A binder for the pyruvate:ferredoxin oxidoreductase core domain-containing protein from bacteria faces a mixed chemical problem. The site combines oily side chains, the exposed backbone of a strand, and charges of both signs. Burying the oily groups is favorable, but any polar group covered along with them needs a partner to replace the water it loses.

Target sequence: MNDKAHNKLVTRLVDKIRKNASEIIEIEEIYTEDAEVILVSFGISARICRYILDQARKEGLKVGLLRFITVWPFPEERIRKLAEHIRAFVVVEINLGQIVFEVERAAGGQCDTFLIPHAGGHIHDPQKVWERVKKFFK

Starting binder, a 78-residue minibinder: GREEDFRRIRELLRRVIRDGDPEAYEELERLLEELMEESARDPGSPRYRFFRLVYNNARVFPDDPEIFRALLRLVEQQ

Predicted structure:
């Protein structure tokens, strides 16, 4: 009897979390509505991506930024919608494979997803990342 | 099989990184195209998406050894 009541409670809790996922998803978006390429960042990579966003927009390149504040729940619907209008998600991450595969899955083949590593060599990383991002604009 | 495919990709990536070997790059590109074609029946599959990610990065950044080292690490995690 307690096992059946426990299982019902767990199921109800899981269902409530799933139904409220959109209310607890935390992402920051900057210039994503008119972007051709969206930089995706989490954690420490956010500072590099914000620098590149500002630099790109100053030069007239339509770069947007999607910054994860929390990764779970994952914002699958929002990424799928963005993928309809952009050429690429460019995921900048230190822990390779943390975010990029989830972004690619959510994009559903509507656009391509790319990985740019953010290596631990701090003083030369922003310029290298910037040069790589510019390749998407020729 | 699957493990053999990943082993071949790792070996080709190492040759591209170590030697800048254009033959290894061309073989890697061909192998990824074949693996993507085999997986294309389900383009939502993790297998197709993985090979496509590696392929896309290798083509956009063909002369960038840091990108190839990152791809190698990603493949080694599989």
């Amino acid at each position: 009897m307690n096992d059946k009541a426990h299982n019902k409670l767990v199921t109800r809790l899981v269902d409530k979390i799933r139904k409220n996922a959109s209310e607890i998803i935390e992402i920051e978006e900057i210039y994503t509505e008119d972007a051709e390429v969206i930089l995706v960042s989490f954690g420490i990579s956010a500072r590099i991506c914000r620098y590149i966003l500002d630099q790109a927009r100053k030069e007239g390149l339509k770069v947007g930024l999607l910054r994860f504040i929390t990764v779970w729940p994952f914002p699958e619907e929002r990424i799928r919608k963005l993928a309809e209008h952009i050429r690429a998600f460019v995921v900048v991450e230190i822990n390779l494979g943390q975010i990029v595969f989830e972004v690619e899955r959510a994009a559903g083949g509507q656009c391509d997803t790319f990985l740019i590593p953010h290596a631990g060599g701090h003083i030369h990383d922003p310029q290298k990342v910037w040069e790589r991002v510019k390749k998407f604009f020729k | 099989g699957r493990e053999e495919d990943f082993r071949r990709i790792r070996e080709l990536l190492r040759r591209v990184i170590r030697d800048g070997d254009p033959e290894a790059y061309e073989e890697l590109e061909r192998l990824l195209e074949e693996l993507m074609e085999e997986s294309a029946r389900d383009p939502g599959s993790p297998r197709y998406r993985f090979f496509r990610l590696v392929y896309n990065n290798a083509r956009v950044f063909p002369d960038d050894p840091e990108i190839f080292r990152a791809l190698l690490r990603l493949v080694e995690q599989q």

Every structure and outcome here is a model's prediction, untested by experiment.

The binder engages through its third and fourth helices and the loop between them. Its F50, L53 and L74 gather around the target's F101, its N56 and N57 lie along the strand running from target D112 to L115, and its D64 and E66 pair with target R132. Each variant carries mutations in the binder and is compared with the baseline, the best design so far.

The first variant changes L to R at position 53, F to M at 61 and L to F at 74. The predicted effect on binding is strongly negative. No reliable complex emerges, so new contacts cannot be read. Binder L53 normally rests against target V100, F101 and F114, where a charge would plausibly be costly, but the other mutations also disturb hydrophobic contacts.

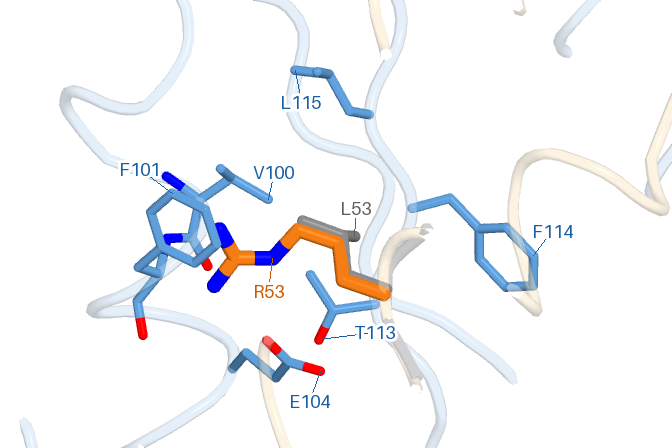
L to R at position 53, overlaid on the earlier pose near target V100, F101 and F114, with the old side chain gray, the new one orange and target residues blue. Each close-up shows one of several predicted models, with close polar atoms joined by dashes; the text follows the consensus of the predictions, so the two can differ.

Judged against the baseline, V to I at position 60 with F to L at 61 confers greatly diminished predicted binding. The model cannot settle on a placement. Both mutations preserve oily character, so shape may matter where the original pair meets target F114, I116, R132, K135 and F136.

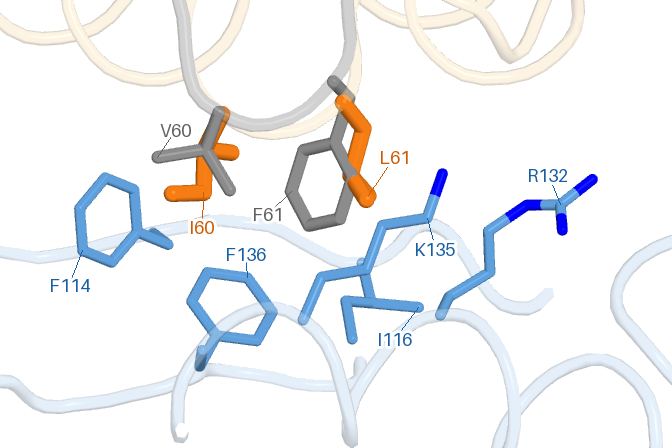
V to I at position 60 and F to L at 61, near target F114, I116 and F136.

A variant with D to N at position 64 and R to M at 73 is predicted to show much weaker binding. Its docking is uncertain. Asparagine lacks the charge that pairs binder D64 with target R132, and the second mutation alters a contact with target L96; either could contribute.

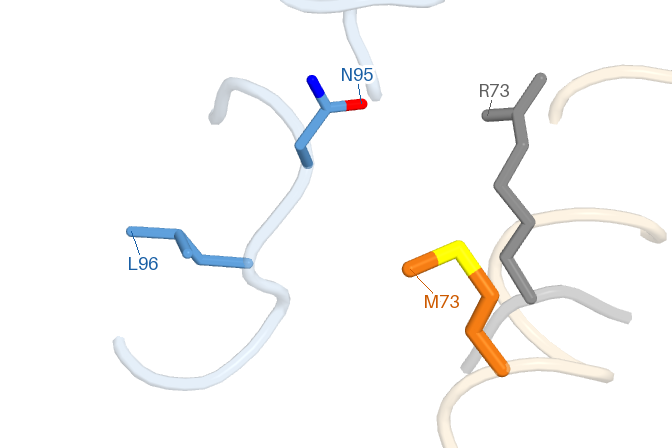
R to M at position 73, beside target N95 and L96.

With L to H at position 53 and E to T at 66, the binder's hold is expected to loosen sharply. No dependable pose results. A polar ring replaces the leucine at the oily patch, while threonine cannot reproduce the salt bridges from binder E66 to target K128 and R132.

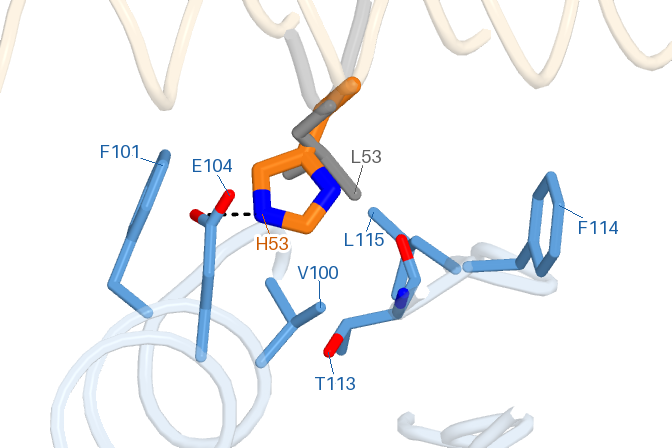
L to H at position 53, near target V100, F101 and F114.

Changing R to H at position 52, L to M at 53 and N to K at 57 should, by prediction, make the binder hold far less tightly. The arrangement of the complex is unresolved. Methionine remains hydrophobic, but its companions replace two partners of the target strand: binder R52, paired with D112, and binder N57, hydrogen-bonded to the L115 backbone.

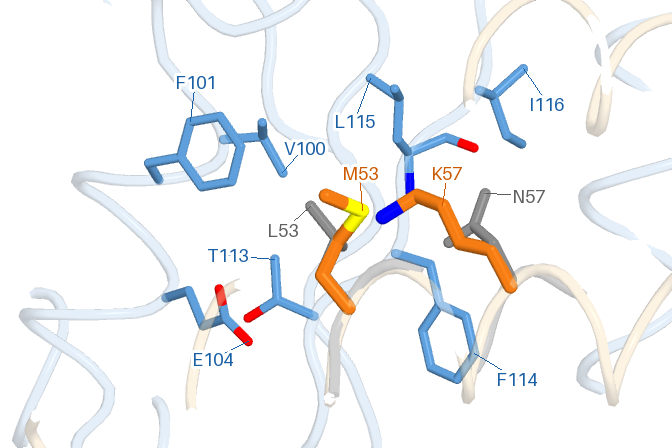
L to M at position 53 and N to K at 57, overlaid on the earlier pose near target F101, F114 and L115.

The modelled effect of N to D at position 56, D to S at 64 and A to L at 70 is strongly negative. Without a credible pose, the causes are conjecture. Aspartate would face the like charge of target D112, serine forfeits the salt bridge to target R132, and leucine adds bulk by target L96 and P117.

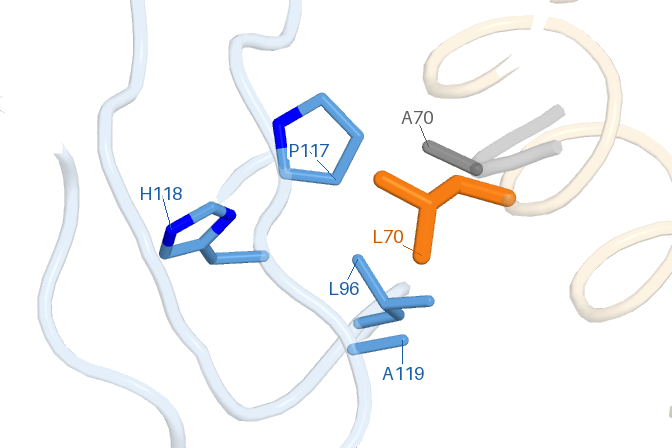
A to L at position 70, near target L96 and P117.

Relative to the baseline, R to Q at position 52, N to L at 57 and F to R at 61 confer much poorer predicted binding. The binder finds no convincing seat. Glutamine cannot form the salt bridge to target D112, leucine's side chain cannot hydrogen-bond to the strand, and arginine would bring positive charge toward target R132 and K135.

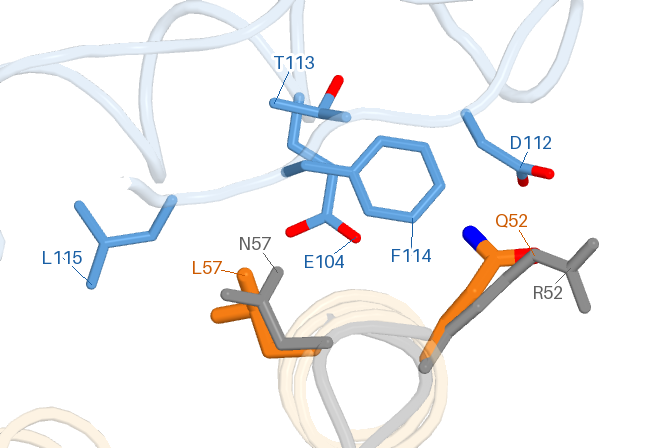
R to Q at position 52 and N to L at 57, overlaid on the earlier pose near target D112, F114 and L115.

The variant with L to K at position 53 and Q to F at 78 is predicted to bind far more weakly. Its placement is also unreliable. Binder Q78 has no lasting contact with the target, so suspicion falls mainly on putting a lysine charge against target V100, F101 and F114.

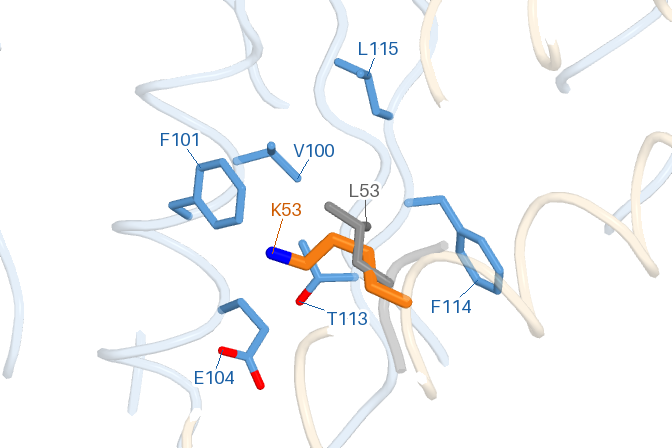
L to K at position 53, near target V100, F101 and F114.

Given N to I at position 56, E to M at 66 and R to K at 73, the modelled grip loosens greatly. Isoleucine still touches target D112 and F114 but loses the hydrogen bond to D112. Methionine exchanges the salt bridges to target K128 and R132 for contact with A119, and lysine leaves target L96. Binder L53 also slips off target F114. The added oily surface seems a poor trade for polar partnerships.

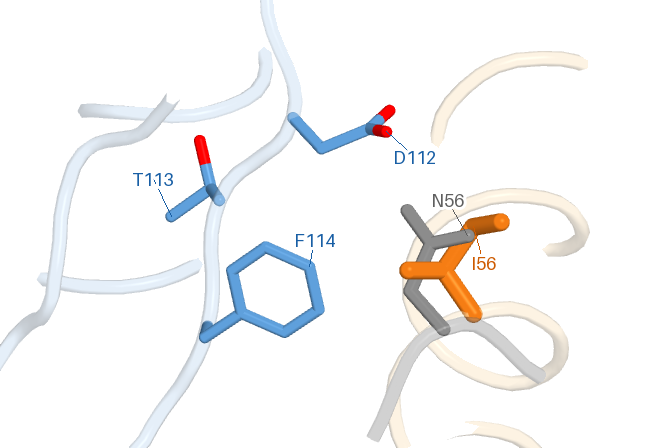
N to I at position 56, beside target D112, T113 and F114.

The variant with V to M at position 60, A to H at 70 and L to M at 74 is expected to bind more tightly than the baseline. Binder M60 retains target F114 and F136 and extends to K135. Binder H70 keeps target L96 and P117, while binder M74 keeps L96, F101 and L115. Longer or larger side chains may fill the same spaces more completely, though their shares cannot be separated. All three mutations enter the baseline.

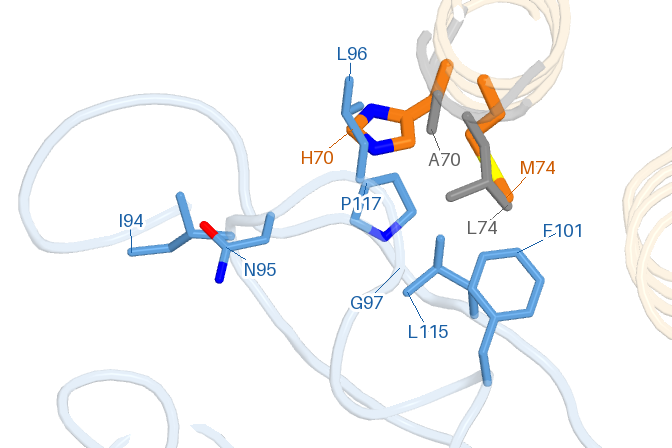
A to H at position 70 and L to M at 74, near target L96, F101, L115 and P117.

The computed effect of N to Y at position 56, D to E at 64 and M to W at 74 is strongly negative. Glutamate pairs with both target R132 and K135, and tryptophan hydrogen-bonds to the target L96 backbone. Yet tyrosine only grazes target F114, abandoning the bonds to D112 and the T113 backbone, and binder L53 loses target V100 and F114. The bulky rings may unseat the center of the interface.

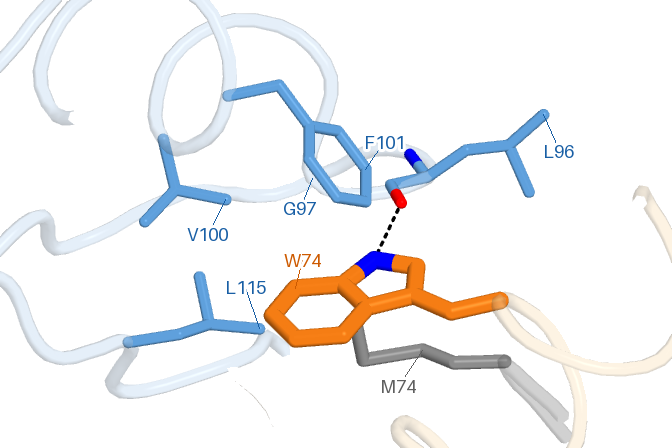
M to W at position 74, near target L96, V100, F101 and L115.

Compared with the baseline, E to R at position 33 with N to E at 57 confers diminished predicted binding. Position 33 stays off the interface, and glutamate preserves the bond to the target L115 backbone. However, binder L53, N56 and M60 lose contact with target F114, D112 and K135, respectively. A charge beside the strand may shift the fit even while keeping the local bond.

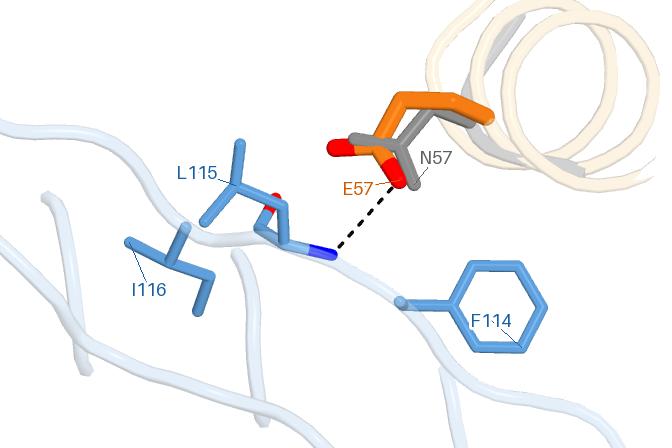
N to E at position 57, beside target F114, L115 and I116.

A variant with R to T at position 52, D to W at 64 and Q to F at 77 is expected to bind much more weakly. No trustworthy complex forms in the model. The mutations remove the charges that pair with target D112 and R132, a likely cost, and alter a contact with target L96.

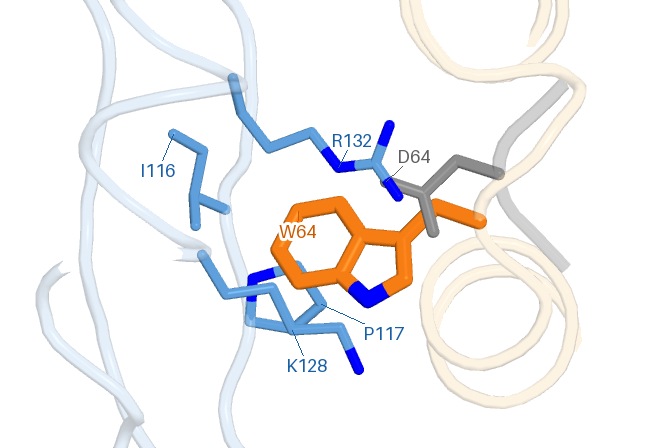
D to W at position 64, near target K128 and R132.

Provided G to H at position 44, P to K at 65 and F to L at 68 are present, the predicted hold tightens. None of these positions touches the target consistently before or after, so contacts do not explain the gain. An effect on the binder's own conformation is possible. All three are carried forward.

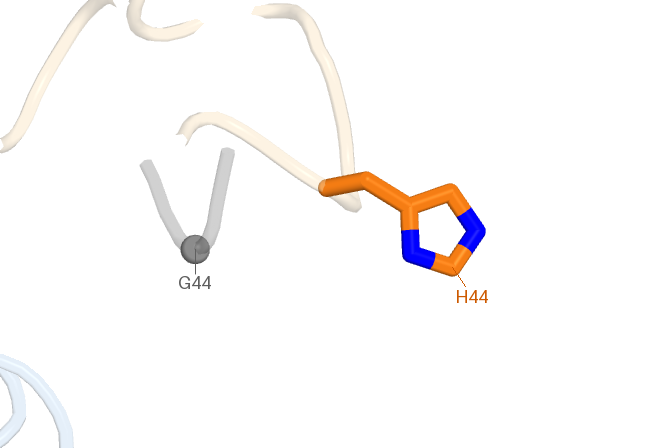
G to H at position 44, with the old binder overlaid on the new pose and no target residue close enough to draw.

With E to V at position 29 and R to M at 49, the binder should bind more tightly in the model. Position 29 lies off the interface. Methionine lies against target E104 and R105 as arginine does, but brings no positive charge near R105, which may account for the gain. Both mutations join the baseline.

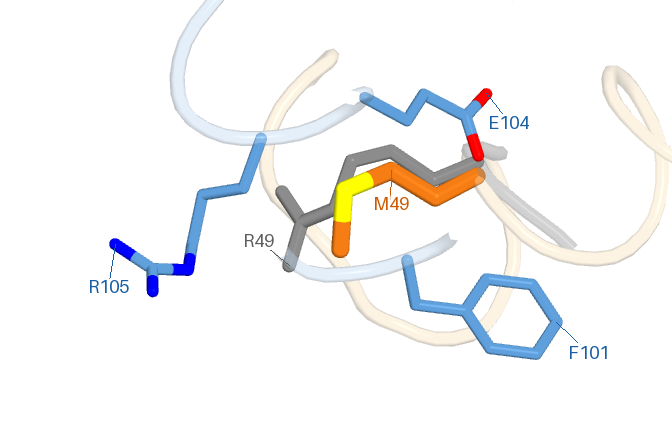
R to M at position 49, near target F101, E104 and R105.

The predicted effect of H to L at position 44, M to R at 49 and H to A at 70 is negative. The restored arginine bonds to target E104 and the F101 backbone but sits close to the like charge of R105. Alanine loses target L96, and binder M74 loses target L115. Position 44 merely brushes the target with either residue. The result supports binder M49 and H70 without isolating either.

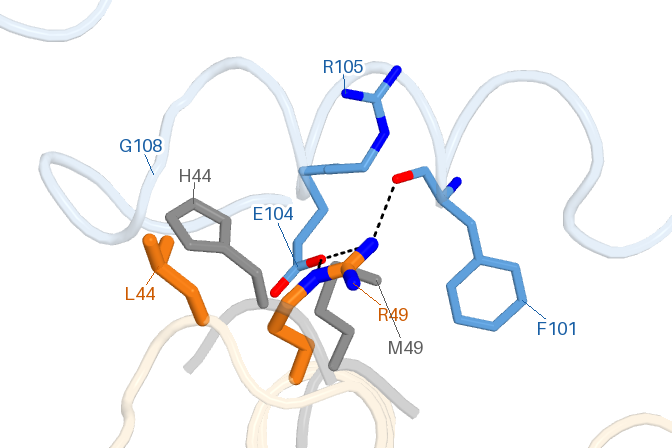
M to R at position 49 and H to L at 44, near target E104, R105 and G108.

Set against the baseline, L to V at position 53, N to L at 56 and M to I at 60 confer greatly reduced predicted binding. The shorter valine no longer reaches target F114, and leucine gives up the hydrogen bond to the target T113 backbone. Isoleucine keeps methionine's partners, so the visible losses lie at binder positions 53 and 56.

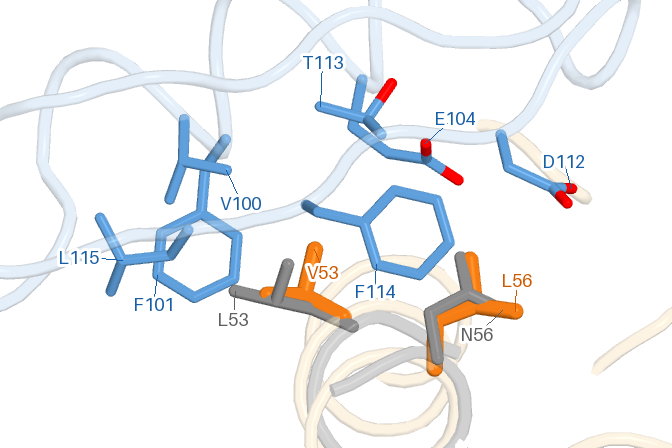
L to V at position 53 and N to L at 56, near target F101, T113 and F114.

The variant with M to Q at position 60 and D to N at 64 is predicted to show far weaker binding. Glutamine stays on target F114 and F136 but loses K135, and asparagine trades the salt bridge to target R132 for a glancing touch. Binder L53 also loses target F114, and binder N56 loses D112 and the T113 backbone. Similar size apparently cannot substitute for oily character and charge.

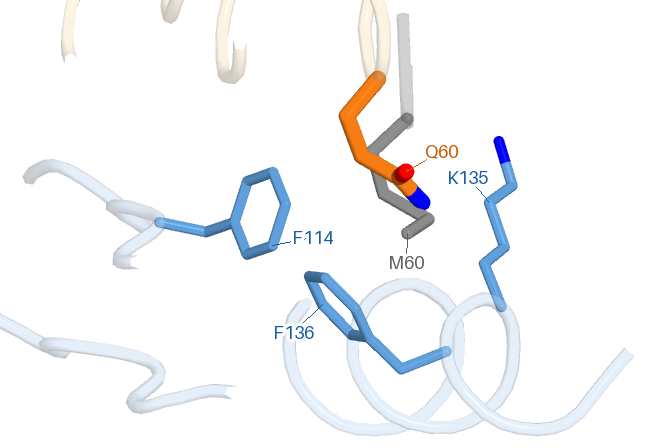
M to Q at position 60, near target F114, K135 and F136.

With H to Q at position 44 and N to S at 56, the predicted hold loosens. Glutamine skims target R105 and G108 just as histidine does. Serine keeps target F114 but appears too short to reach D112 or the T113 backbone, and binder H70 loses target L96.

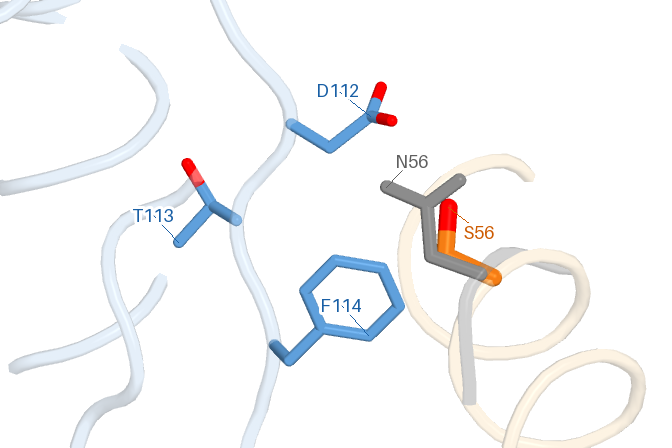
N to S at position 56, beside target D112, T113 and F114.

The best design overall is the baseline carrying V29, H44, M49, M60, K65, L68, H70 and M74. It is predicted to bind far better than the starting binder, with a confidently modelled interface.

Its sequence: GREEDFRRIRELLRRVIRDGDPEAYEELVRLLEELMEESARDPHSPRYMFFRLVYNNARMFPDDKEILRHLLRMVEQQ

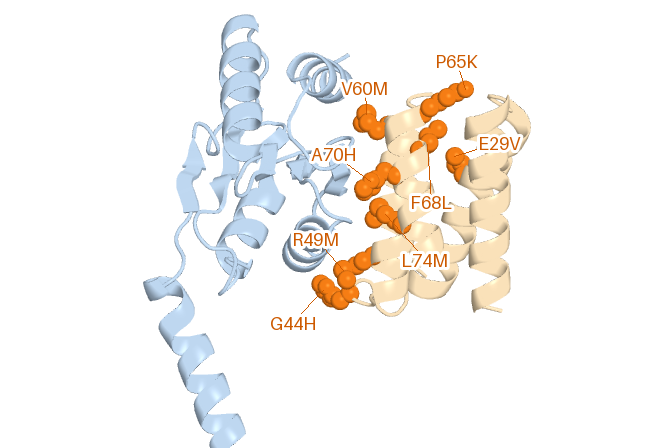
The final complex, with the target pale blue, the binder pale orange and side chains that differ from the start as orange spheres.

Because mutations come in groups, preferences at single positions are inferences. The predictions favor a hydrophobic center, with binder F50, L53 and M74 around target F101, and binder M60 and F61 over target F136. Leucine at binder position 53 spans target V100, F101 and F114, and every variant replacing it fares much worse. Histidine at binder position 70 suits target L96 and P117, and uncharged methionine at 49 suits the neighborhood of target R105.

Around this center, the predictions favor closely matched polar groups: asparagines at binder positions 56 and 57 for the backbone of target T113 and L115, arginine at 52 for target D112, and aspartate at 64 and glutamate at 66 for target R132, with the glutamate also reaching K128. They argue against charge on the oily patch, bulky or oily replacements for the asparagines, and giving up these salt bridges for extra hydrophobic surface.